Target, an ASCH domain-containing protein from Penicillium: MLLPTKSSSDIFMSIKPEHMRNIASGAKNHEYRGYLLPPSVRRIWFYTTSPVKRLEYVARISAGKPPGNVPNDDGIGNADFNAGKKKSKYGYEIISLWMLKESISLERAISTNILKGAPQKYCWVPVSLIRSRPLDEQHRVISNISEDHPGERKKETR

Starting design, a 66-residue minibinder: QLKELEKMTQDEFDEKLDEYRDVMQEAQIINPELMEIYFSSDDPTEEEMKAIKELVIKVIEKKEKQ

Structure prediction before any mutation:
């Protein structure tokens, strides 16, 4: 059997429940990592670690920002990052956030070959998963207008 | 080199991750909660990193005896 086709735009990434809650509330508006994501990456499918152990949220993200390029606002970690106090080398803005209407447990993700286990660093999301969970059918939690992806337009009906 | 592994910083360990891929997958099966700390945190504590390295070392030792 051939391996499932992987996207070049969507990745899985592990995140602690506290950080995910802070992102979902808007208190944390950037995710900080020590590595530069490939420039084709547009979205992170967050695996929330123990005790949650589920894929719950999908984020549209900016390109990686070096220290000094993140807004000095009250977002969790932003000032420390810009001051060089975090070990992380890159900040990724959470431009939009969706909550999956049907979250996926780690056990189910493994049994359906979506993941082999909790994401190690990051790994590519299968195209089949992206197609089965169209973002316009999920719960929109955060919608920020961003210039990092010019030409993308929000729906204006209703 | 197990001694080098014990002394690695997180950045150094991250750079060698591909070299340890099979080991890290086995470690994740053995102690998934501990390995999730490594992969979900941008700043694991020194104690967390020590525990993670010790697990990885034990997996390497087990594989070398096979």

The site combines target strand residues (Ser14, Ile15, Tyr32, Tyr47) with loops carrying Thr49, Ser50, Gln120 and Lys121. The binder's second helix lies against target Gln120 and Lys121, while its third reaches target Ser14, Ile15, Tyr47 and Ser50.

All structures here are computed models, and every binding outcome is a prediction drawn from them, not a measurement. Each mutant is made from the baseline, the best design so far, and compared with it.

## E36Q

The E36Q mutant looks like a step backward in predicted binding. Binder Glu36, in helix 3, hydrogen-bonds to target Tyr47 and to the side chain and backbone of Ser50, while resting against Thr49. With glutamine, no reliable bound arrangement emerges. This cluster of hydrogen-bond donors probably prefers a charged carboxylate to a neutral amide of similar size.

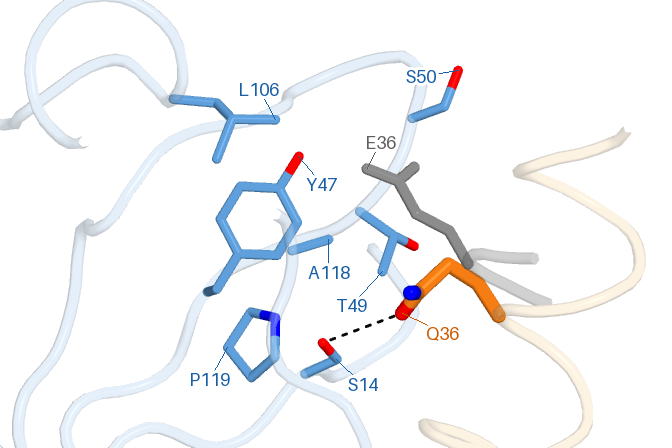
E36Q, with the old side chain in gray, the new in orange, and target residues including Tyr47, Thr49 and Ser50 in blue. These views use one predicted model apiece and draw its polar contacts as dashes; the description keeps to bonds found in a majority of the models.

## Q10T, M24R, F39L and D43Y

Here the mutant combines Q10T, M24R, F39L and D43Y, and its predicted binding is weaker than the baseline's. Binder Met24 and Phe39 originally contact target Gln120, through a backbone hydrogen bond and packing respectively, while binder Gln10 and Asp43 graze target Lys87. The mutant cannot be placed with confidence, and no single mutation can be blamed.

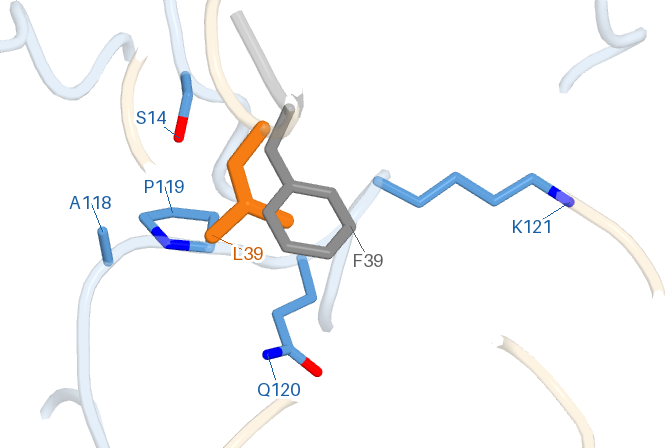
F39L laid onto the earlier design's pose, near target Pro119 and Gln120.

## S41Y

Against the baseline, S41Y likely loses on predicted binding. Binder Ser41 sits in a loop, just brushing target Lys16. An aromatic ring may be too bulky here, although the mutant's placement is too uncertain to show it.

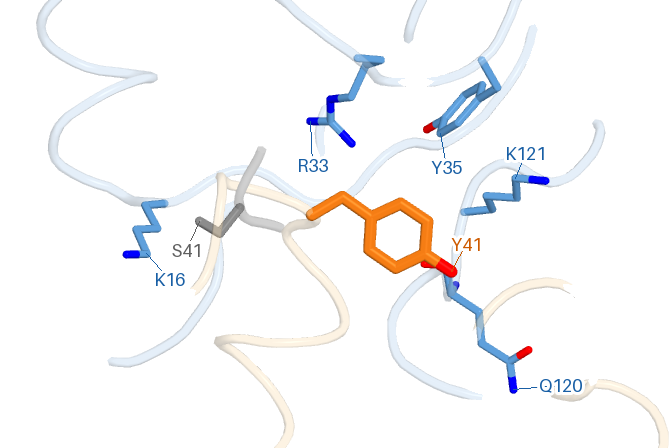
S41Y with target Lys16, Arg33 and Tyr35.

## R21T, M24S, Q28V and S40L

The mutant carrying R21T, M24S, Q28V and S40L is modelled as a worse binder than the baseline, with no dependable pose. Valine cannot reproduce binder Gln28's hydrogen bond to target Gln120, and leucine may crowd the spot where binder Ser40 meets target Ser14 and Ile15. The four mutations' effects cannot be separated.

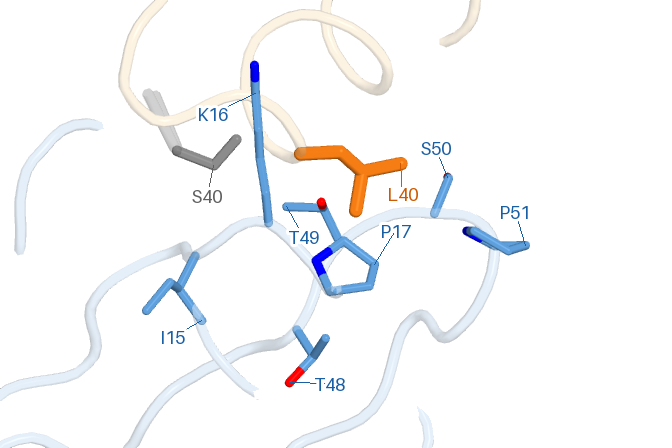
S40L laid onto the earlier design's pose, near target Ile15, Lys16 and Thr49.

## S40A

The S40A mutant looks like an improvement in predicted binding. In helix 3, alanine keeps serine's packing against target Ser14 and Ile15, adds Lys16, and makes a backbone hydrogen bond to target Arg33. Elsewhere, binder Gln28 settles against target Gln120 and binder Ser41 against target Lys16, while binder Leu17 eases away from target Lys121. A small nonpolar group plausibly fits more comfortably here than a hydroxyl, which needs a partner when buried. This mutant becomes the baseline.

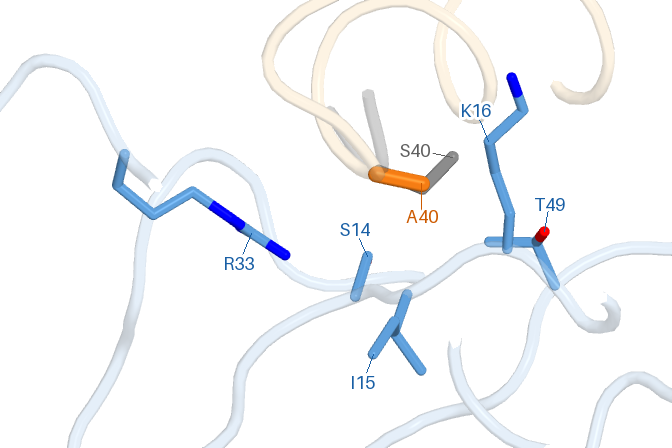
S40A with target Ser14, Ile15, Lys16 and Arg33.

## L17H, Y20M, I30E and S41G

With L17H, Y20M, I30E and S41G together, computed binding is stronger than the baseline's. Where binder Leu17 only skimmed target Lys121, histidine packs against both Lys121 and Gln120 and hydrogen-bonds to the latter, as a polar ring can. Binder positions 20 and 30 have no lasting target contact before or after. Binder Gly41 gives up packing against target Lys16 and lightly touches Tyr32 and Arg33.

Contacts also move along helix 2. Binder Arg21 gains a backbone hydrogen bond to target Gln120, and binder Gln25 bonds to the backbone of target Lys116. Binder Met24 and Gln28 lose their bonds to Gln120, with Gln28 now lying against target Gly117. Histidine is a tempting explanation, but it is not tested alone. All four mutations carry forward.

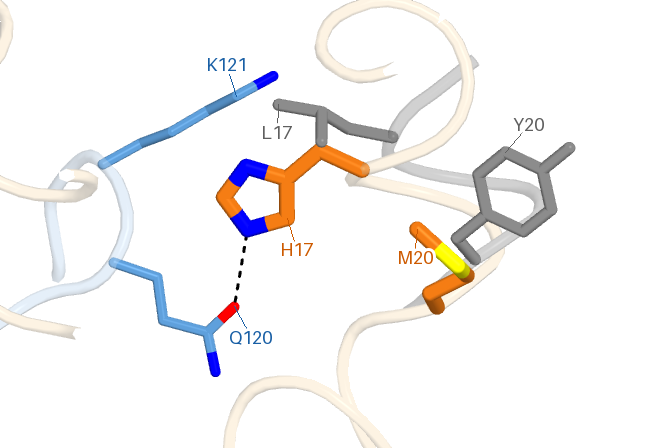
L17H and Y20M with target Gln120 and Lys121.

## Q10V, Q25E, E36V and F39A

Against the baseline, the combination of Q10V, Q25E, E36V and F39A is predicted to lose heavily. Valine cannot make binder Glu36's side-chain bonds to target Tyr47 and Ser50. Alanine removes the binder Phe39 ring from target Pro119 and Gln120, and Q25E puts a charge on a hydrogen-bonding position. Binder Gln10 is peripheral. Several losses could contribute, and the model finds no convincing pose.

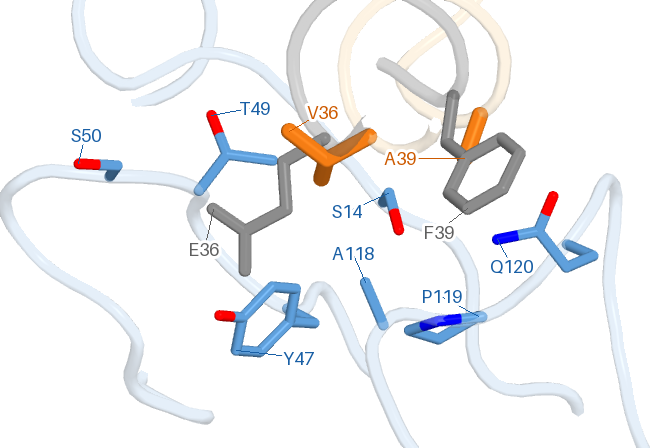
E36V and F39A with target Tyr47, Ser50, Pro119 and Gln120.

## Q25K

In the prediction, the Q25K mutant looks like a far worse binder than the baseline. Binder Gln25 bridges target Gln120 and the backbone of target Lys116, whereas the lysine mutant has no trustworthy placement. An amide both donates and accepts hydrogen bonds. Lysine's side chain only donates, and its charge may be unwelcome beside a loop already bearing lysines.

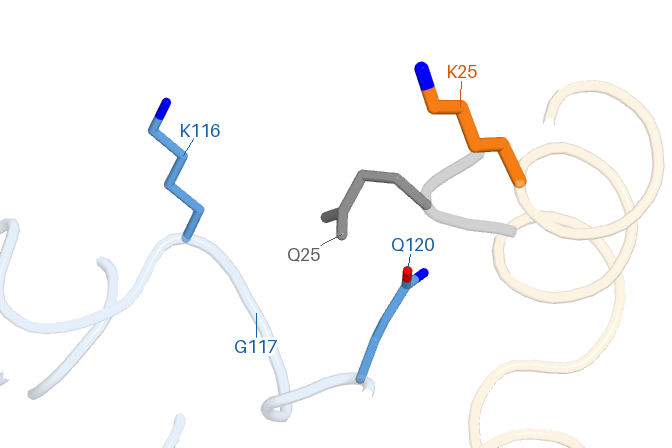
Q25K with target Lys116, Gly117 and Gln120.

## E54K

The E54K mutant looks like a step forward in predicted binding. Binder position 54 lies in helix 4, and neither glutamate nor lysine keeps any contact with the target, so the contacts do not explain the gain. E54K joins the baseline.

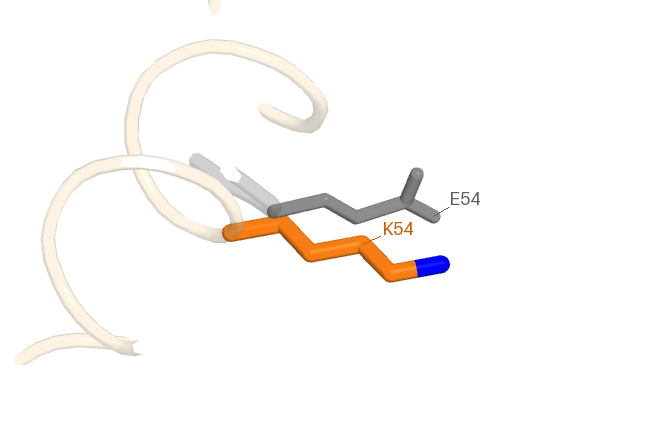
E54K, with no target residue near enough to draw.

## A40S

For the reversion A40S, predicted binding is far weaker than the baseline's. Serine retains alanine's packing against target Ile15 and Lys16 and its backbone bond to Arg33, so the contacts leave the loss unexplained. The cost of burying a hydroxyl would fit both this result and S40A. The binder keeps Ala40.

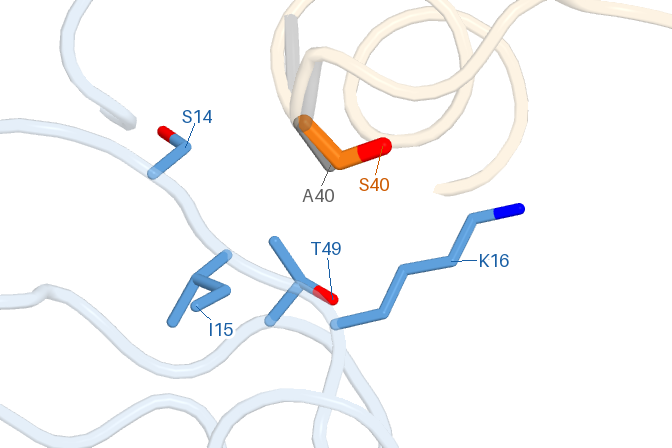
A40S with target Ser14, Ile15, Lys16 and Thr49.

## R21E

Against the baseline, R21E likely loses by a wide margin on computed binding. Binder Arg21's backbone bond to target Gln120 dwindles to a glancing touch. Binder His17 also loses its hold on Gln120, and binder Gln25 its bond to target Lys116. New bonds from binder Met24 and Gln28 to Gln120, and a salt bridge from binder Asp11 to target Lys89, apparently cannot compensate. The charge reversal may alter how helix 2 meets the target loop.

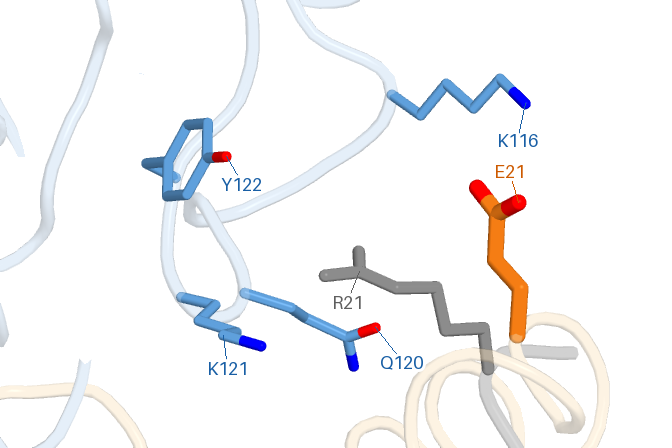
R21E with target Lys116, Gln120, Lys121 and Tyr122.

## D14E

The D14E mutant is modelled as a worse binder than the baseline. Binder Asp14, in helix 2, hardly reaches target Lys121, whereas glutamate makes a backbone hydrogen bond to it. The contacts do not account for the decline: an added bond need not improve a design.

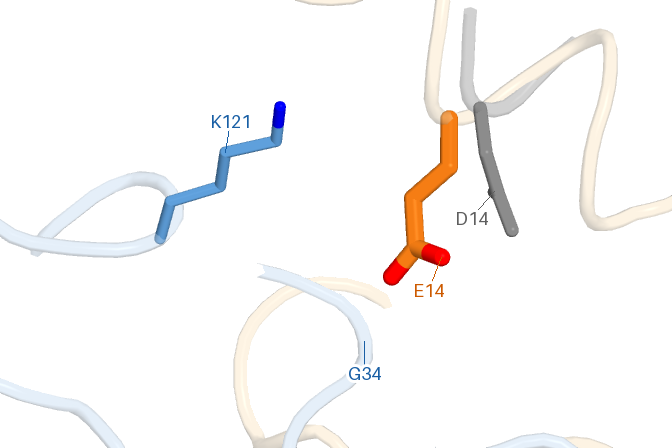
D14E with target Gly34 and Lys121.

## M24Y

The M24Y mutant looks like a large step backward in predicted binding. Both methionine and tyrosine merely brush target Gln120. Binder Phe39 gains packing against target Ala118, but binder Gln25 loses its bond to Gln120, suggesting that the rigid ring disturbs its neighbor in helix 2.

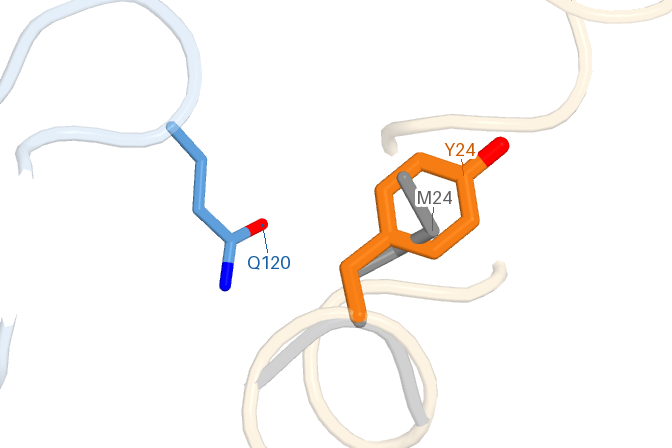
M24Y with target Gln120.

## Q10D, H17L, G41S and D42E

With Q10D, H17L, G41S and D42E combined, binding is expected to be far weaker than the baseline's. The binder shifts on the target. Its loop residue Asp42 had formed a salt bridge with target Lys16 and a hydrogen bond with His19. The longer glutamate instead pairs with target Lys28 and Lys86 and contacts Tyr32, but approaches the like charge of target Glu31.

Binder Asp10 gains a salt bridge to target Lys87, and binder Ser41 grazes target Lys16. Meanwhile, binder positions 17, 21 and 25 all lose their hydrogen bonds to the target. The new ion pairs seem a poor exchange, though no mutation's role is isolated.

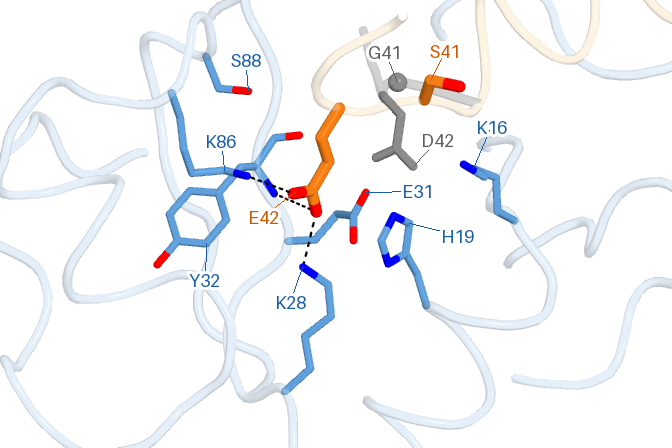
D42E and G41S with target Lys16, His19, Lys28, Glu31, Tyr32 and Lys86.

## N31Q

Against the baseline, N31Q is predicted to lose badly. Neither amide at this binder loop position holds a target contact. Yet binder His17 and Arg21 lose their bonds to target Gln120, which pass to binder Met24 and Gln28. The exchange resembles that in R21E and suggests an indirect effect on helix 2.

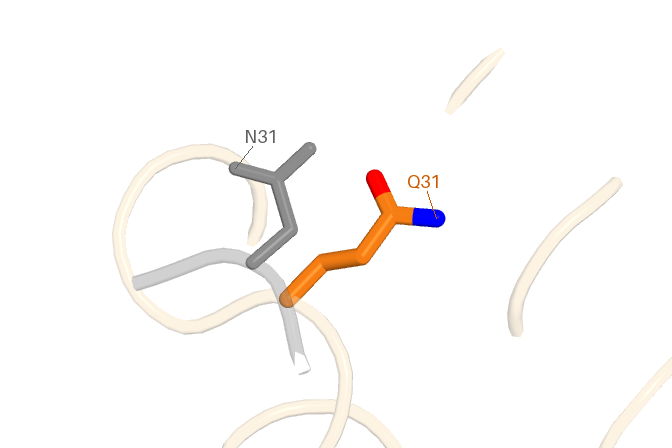
N31Q, with no target residue close enough to show.

## R21Q

In the prediction, the R21Q mutant looks like a much worse binder than the baseline. Glutamine loses arginine's backbone bond to target Gln120, and binder Gln25 loses its bonds to target Lys116 and Gln120. Since neutral and acidic replacements both fare poorly, arginine's length or positive charge may help position this stretch of helix.

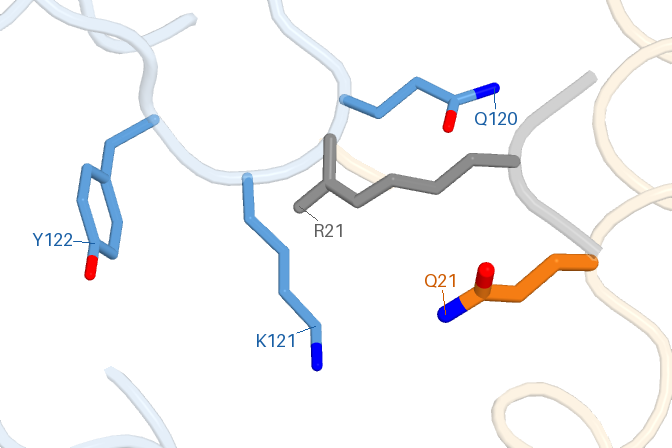
R21Q with target Gln120, Lys121 and Tyr122.

## The overall best design

The best design carries L17H, Y20M, I30E, S40A, S41G and E54K. Its interface is modelled with confidence, and it is predicted to bind far better than the starting design.

Final sequence: QLKELEKMTQDEFDEKHDEMRDVMQEAQIENPELMEIYFAGDDPTEEEMKAIKKLVIKVIEKKEKQ

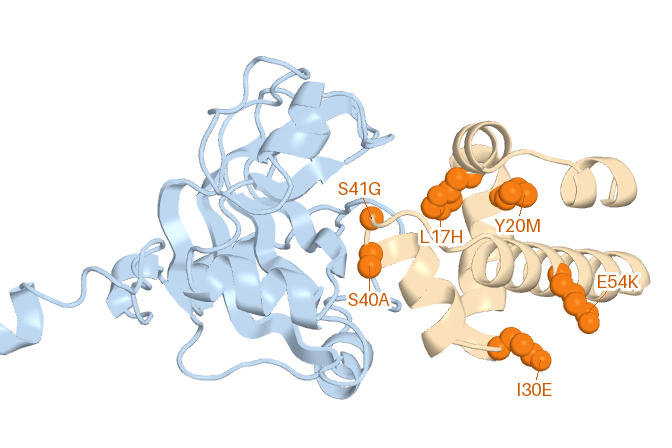
The whole final complex, with the target in pale blue, the binder in pale orange, and side chains that differ from the start as orange spheres.

## What this target wants

Along binder helix 2, the predictions favor polar residues facing the target loop from Lys116 to Lys121. Binder His17, Arg21, Gln25 and Gln28 supply hydrogen bonds, and Asp18 pairs with target Lys121. On helix 3, they favor a carboxylate at 36 for target Tyr47 and Ser50, and a small nonpolar alanine at 40 against target Ile15 and Lys16. Binder Phe39 covers target Pro119 and Gln120, and binder Asp42 engages target Lys16 and His19, though neither is tested alone. Away from the interface, lysine is favored over glutamate at binder position 54.

The predictions argue against neutralizing binder Glu36, putting a charge at 25 or a hydroxyl at 40, replacing Arg21, and placing tyrosine at 24 or 41. Even one extra methylene at 14 or 31 is disfavored. New contacts elsewhere appear to be a poor substitute for the hydrogen bonds that binder positions 17, 21 and 25 make around target Gln120.